# Interface changes in a minibinder against a Knr4/Smi1-like protein

Target, a Knr4/Smi1-like domain-containing protein from Chryseobacterium: MDITILKSYNANKNSLERHRLRNPEGMSLTEIQELEMALNGGNLFPKAFREYLYIGGKYNALGFNTGLGDFKGMDTYYKKKVKARGLRIDRPYLIIDSFEGYICMFIYLDEGDNPTVWFCSIDEDYDSEDGKSIWKVPEPNFSALVDDLVNKALKGLTPW

Starting minibinder, 82 residues: MPVIRFRDPDGEVVATGYVEELERTDDGFDATATIEEPDTSFDADVTVMGKFPAIIPDDRDARIDLFPLNDTRSVTAELVDE

A model of the two together, with the target as the first chain:
Amino acid sequence: MDITILKSYNANKNSLERHRLRNPEGMSLTEIQELEMALNGGNLFPKAFREYLYIGGKYNALGFNTGLGDFKGMDTYYKKKVKARGLRIDRPYLIIDSFEGYICMFIYLDEGDNPTVWFCSIDEDYDSEDGKSIWKVPEPNFSALVDDLVNKALKGLTPW
Amino acid sequence: MPVIRFRDPDGEVVATGYVEELERTDDGFDATATIEEPDTSFDADVTVMGKFPAIIPDDRDARIDLFPLNDTRSVTAELVDE
């Protein structure tokens, strides 16, 4: 796979074990396609997210908490919780990080190659300071978030 | 009181949580614990939802020089009865 968006992650993937448990372990194209079939109706994921899975989908070394690459289990689990709270996300979306447990992260699947990233609280006690159950992460898009996490990993800083 | 075992992808224990308070849930647990690594310890809330752990230090602004636990969100957490 050509890496054109997550260049920093790709360039530094063999250096992250300096401060993380180990270097990233990626998924095969076949494994990515199986996830696309299961979670996106057979349509491709955003290119930046495909690159992320290829580099570190089994173990990311960035601080995303995915049950060691269990995207099917994570997406099913959190979407059930979103529905149980009565939240409505009426666009196609994918859970990408169990984050702090009661707050997870997701991307929209209809924003092209480099989507925005969002927090979602599944418990009102964990809503944002201004009372939102869904709010944007500070970084402008998925690649900016990954670039920041790579930089923190290289410096031995916590991802959050 | 049970302990929490935090394991890396190879199954090696990288930290242990000594539980002070525990609530078991249908698919996991919520705990307050002292987390011990080889060189340091800190107090944290630990939430496991299904197989997804979250470790939230009591003092989120404190520098935690926890080399293996800087990547805690890439570990598994298991409650082990005594």

At the start, binder M49 and F52 lay against the target helix bearing G73, M74 and Y77. Binder loop residues 8–10 met target R22, while the binder helix reached target loops around Y59, N65 and E100.

All structures and binding outcomes here were computed, not measured. Each mutant was built from, and compared with, the best design at that point, called the parent sequence.

## The binder helix and the loop facing target D70

K51N+R73Q vs. the parent sequence: the predicted binding advantage went to the mutant. Binder K51 had formed a salt bridge with target D70, whereas N51 made a backbone hydrogen bond to it. Binder R73 had paired with target D97 and rested against G63, N65, F99 and W160, an area Q73 only grazed. The binder shifted, bringing its T47 onto target Y77 and M49 onto G73, but losing hydrogen bonds to Y77 and Y102. The new seating may have outweighed the lost bonds. Both changes were kept.

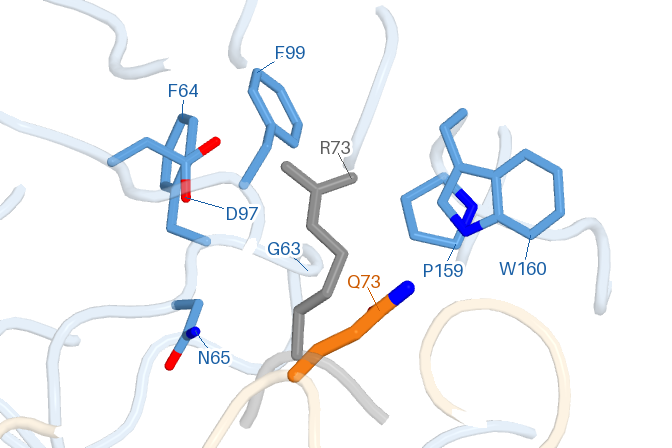
R73Q near target N65, D97, F99 and W160, with the old side chain gray, the new one orange and target residues blue. Throughout, dashed lines are the polar contacts of just the one model drawn; the text counts only contacts that most of the models share.

The binder with F67Y+D71V was expected to bind about as avidly as the parent sequence. Binder F67 had leaned on target E100, while Y67 only brushed N65. Position 71 traded a faint contact with target L21 for one with R20. Neither new side chain found a substantial partner, and neither was kept.

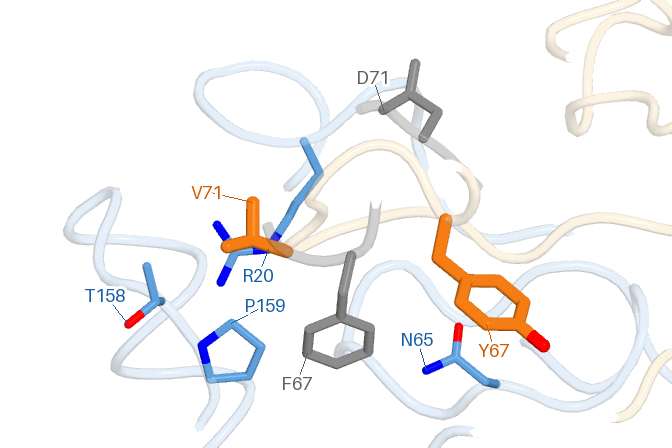
D71V and F67Y near target R20, N65, T158 and P159, with the old binder laid onto the new pose.

According to the structural model, G50R+I55Q+R60K sharply decreased binding. Binder G50 had sat beside target D70, I55 had shared a backbone hydrogen bond with E100, and R60 had lain against Y126. The mutant could not be placed reliably and was dropped. Losing glycine's flexibility may have strained the loop, though any of the three changes could have been responsible.

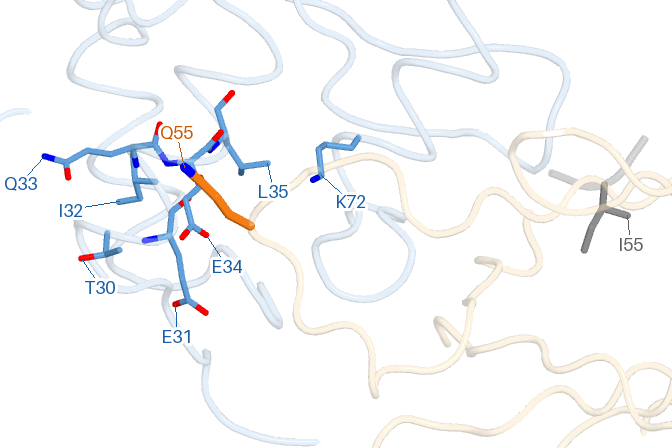
I55Q laid onto the parent's pose, with target residues T30 to L35 and K72.

## The contacts around target Y59 and Y77

P9D+G50D+R63F likely made a much looser binder than the parent sequence. Binder P9 had nestled among target L21, Y59 and L68, a largely nonpolar patch that probably suited aspartate poorly. Binder G50 and R63 had made only glancing contacts, with target D70 and F99/E100 respectively. No dependable complex emerged, and the parent stood.

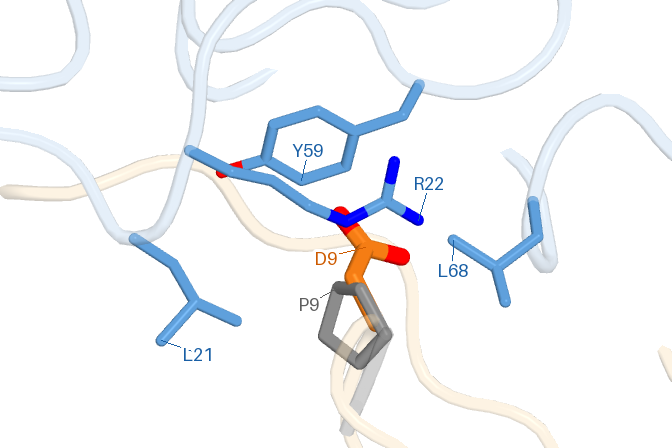
P9D laid onto the parent's pose, near target L21, R22, Y59 and L68.

The M49V+F67Y+Q73Y mutant was predicted to bind more avidly than the parent sequence. Binder V49 covered target G73, T76 and Y77 as methionine had, with a shorter, less flexible side chain. Binder Y67 retained the packing on target E100 and added N65, which Y73 only skimmed. Binder R60 also gained a hydrogen bond to target Y126. No single change could be credited, and all three were carried forward.

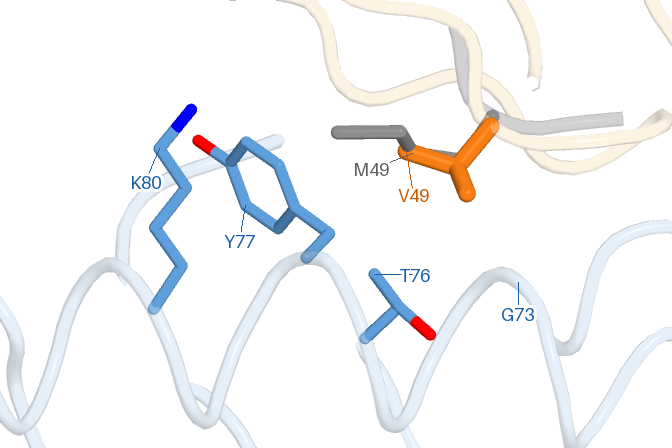
M49V beside target G73, T76, Y77 and K80.

After I56V+L69Y+V75A, the modelled binder held the target far more loosely than the parent sequence did. Binder I56 had pressed on target G101, with L69 just reaching T158 and V75 just reaching G67 and L68. Trimming two hydrophobic side chains may have removed support, but these sparse contacts did not explain so large a loss. The mutant had no trustworthy placement and was discarded.

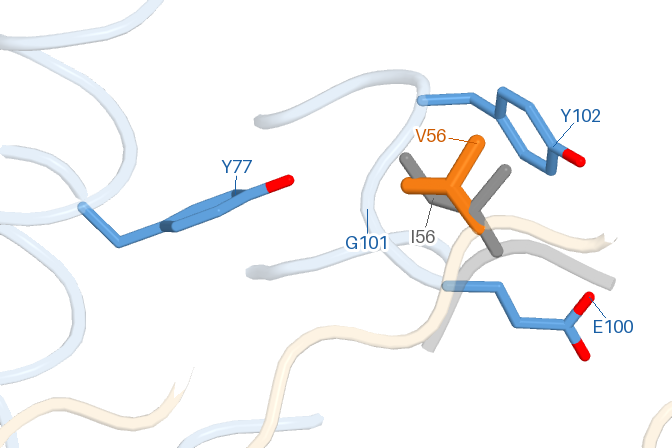
I56V beside target Y77, E100, G101 and Y102.

P9R+F52A+Y67F vs. the parent sequence: predicted binding heavily favored the parent, which stayed. The binder's F52 ring had been enclosed by target T66, D70, G73, M74, Y77, Y78 and S98, a space alanine presumably could not fill. The mutant also put a charge by target L21 and L68 and removed a hydroxyl from the ring facing N65 and E100. Its position on the target was uncertain.

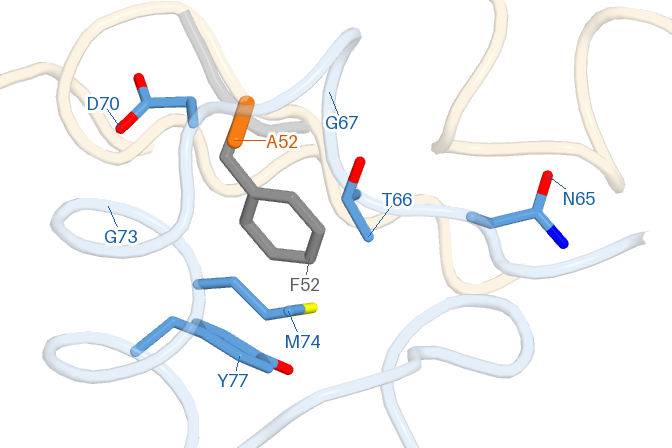
F52A laid onto the parent's pose, near target T66, D70, G73, M74 and Y77.

The binder with D8M+N51K+S74Y was expected to bind far less avidly than the parent sequence. Binder D8 had grazed target L68 and S74 had rested on Y59, but neither bulkier replacement found a lasting partner. Position 51 lost its backbone bond to target D70 and only brushed Y102. The binder moved, also giving up its D10 salt bridge to target R22 and its V49 packing on Y77. The changes were dropped.

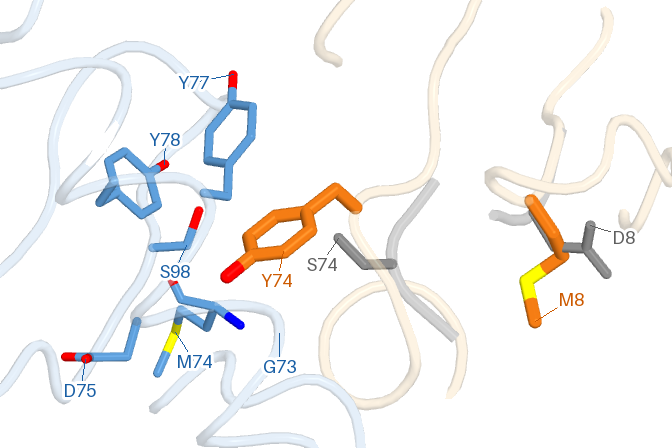
S74Y and D8M with target G73, M74, Y77, Y78 and S98, the old binder laid onto the new pose.

In the structural model, V49D+N51D+D71R greatly decreased binding. Aspartate replaced both the valine against target Y77 and the asparagine bonded to target D70, suggesting charge burial and repulsion as causes. Binder D71 had only skimmed target Y59 and G63. No reliable new contacts could be assigned, and the parent was retained.

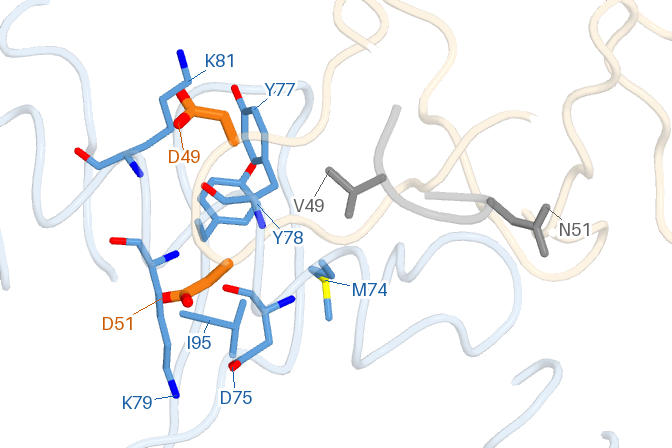
V49D and N51D laid onto the parent's pose, with target M74, D75, Y77 and Y78.

## The target loops around R22, N65 and E100

P68E+N70L+T72E likely made a looser binder than the parent sequence. Binder position 68 had no stable contact before or after. Position 70 moved from the edge of target T158 to the edge of N65 and E100, and position 72 stayed near L21 but left Y59. Such light contacts offered no clear explanation, and the mutant was set aside.

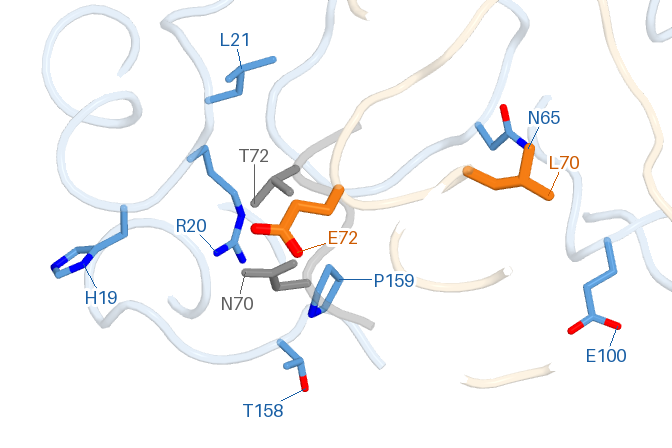
T72E and N70L near target L21, N65, E100 and T158.

The P57R+D71Q mutant was predicted to bind much less avidly than the parent sequence. Binder P57 had lightly touched target E100, as D71 had Y59 and G63. The mutant lacked a convincing placement and was not kept. The contacts did not account for this, although proline may have helped shape the backbone.

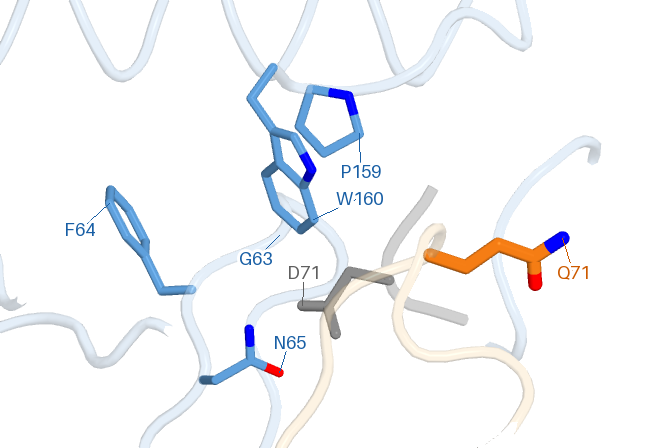
D71Q laid onto the parent's pose, near target G63, F64, N65, P159 and W160.

After D10V+Y67E, the binder's computed hold was far looser than that of the parent sequence. Valine could not maintain binder D10's salt bridge with target R22, and glutamate at 67 put a negative charge where a ring had met target N65 and E100. Either could explain why no credible complex formed. The parent stayed.

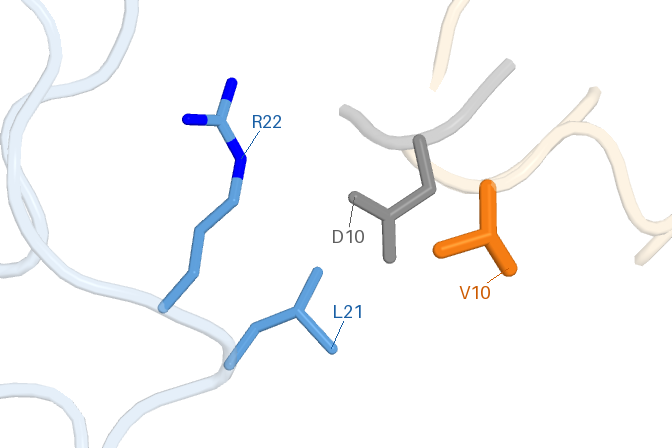
D10V laid onto the parent's pose, beside target L21 and R22.

P9I+P68A+L69I vs. the parent sequence: a tie in predicted binding. Binder I9 kept proline's packing on target Y59 and L68 and exchanged L21 for R22, suggesting that another nonpolar residue could serve there. Binder A68, like P68, had no persistent contact, and I69 lost a marginal one with target T158. The changes were not adopted.

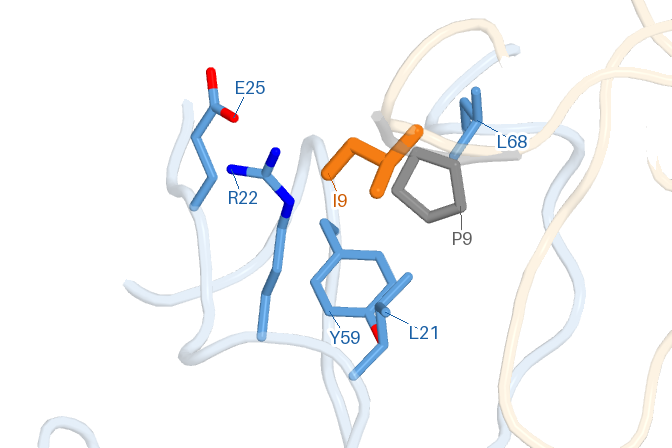
P9I among target L21, R22, Y59 and L68.

## The target loop from Y59 to D70

The binder with D71V+T72E+S74Q was expected to bind more avidly than the parent sequence. Binder S74 had simply rested on target Y59. The longer Q74 lay against target Y59 and F64, hydrogen-bonded to N60, including its backbone, and paired backbone to backbone with L68. Previously faint contacts also firmed up: binder V71 sat on target P159, and E72 made a backbone hydrogen bond to Y59. Binder R63 gained a salt bridge with target E100.

D71V had appeared in a tie and T72E in a loss, making S74Q a plausible driver, but it was never tested alone. All three were kept.

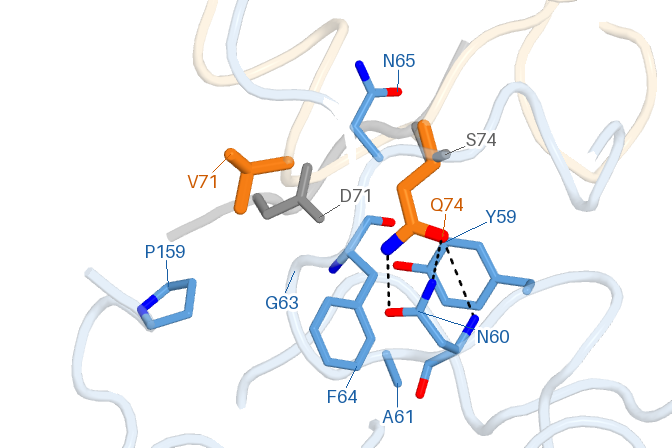
S74Q and D71V near target Y59, N60, F64 and P159.

According to the structural model, N51H+P53T severely decreased binding. Binder N51 had made the backbone bond to target D70, and P53 had grazed G67. Because they flanked binder F52, replacing them may have disturbed the backbone presenting that ring. The mutant could not be positioned with confidence and was dropped.

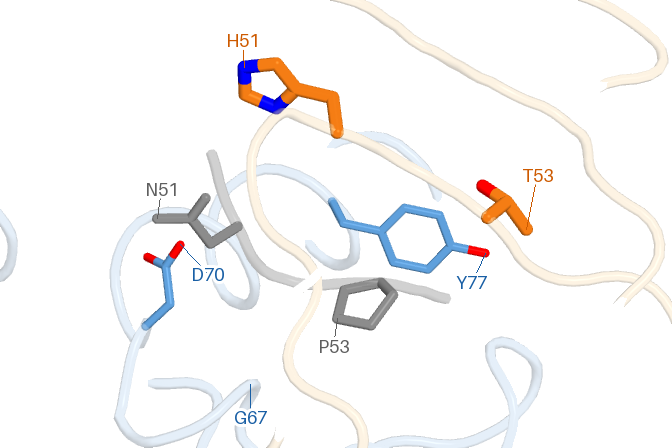
N51H and P53T laid onto the parent's pose, near target G67, D70 and Y77.

## The whole interface

The best design carried M49V+K51N+F67Y+D71V+T72E+R73Y+S74Q relative to the start. It was predicted to bind far better, with a confidently modelled interface.

Final sequence: MPVIRFRDPDGEVVATGYVEELERTDDGFDATATIEEPDTSFDADVTVVGNFPAIIPDDRDARIDLYPLNVEYQVTAELVDE

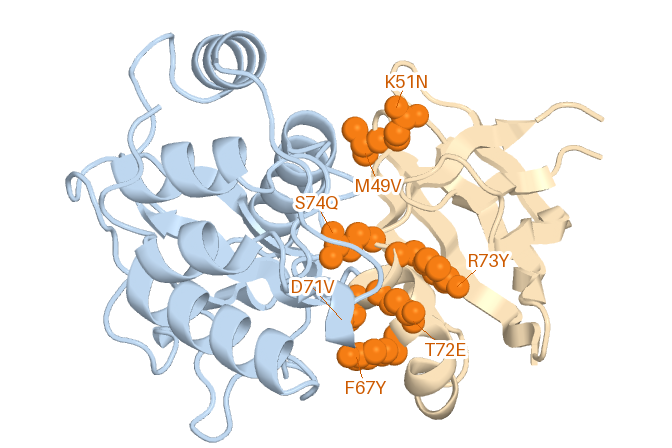
The final complex, with the target pale blue, the binder pale orange and side chains that differ from the start as orange spheres.

At the target's Y77 helix, the predictions favored an aromatic ring at binder 52, framed by N51 and P53, and a compact hydrophobe at 49. Around target Y59 and L68, they favored a nonpolar residue at binder 9 and a hydrogen-bonding glutamine at 74, with an acid at 10 for target R22. Along the binder helix, the favored design placed R60 and R63 against target Y126 and E100, and V71 against P159.

The predictions disfavored mutants that charged binder positions 9 or 49, put acids opposite target D70 or E100, removed binder D10 or F52, or replaced binder G50, P53 or P57. Every mutant combined several changes, so these preferences for individual positions remained inferences.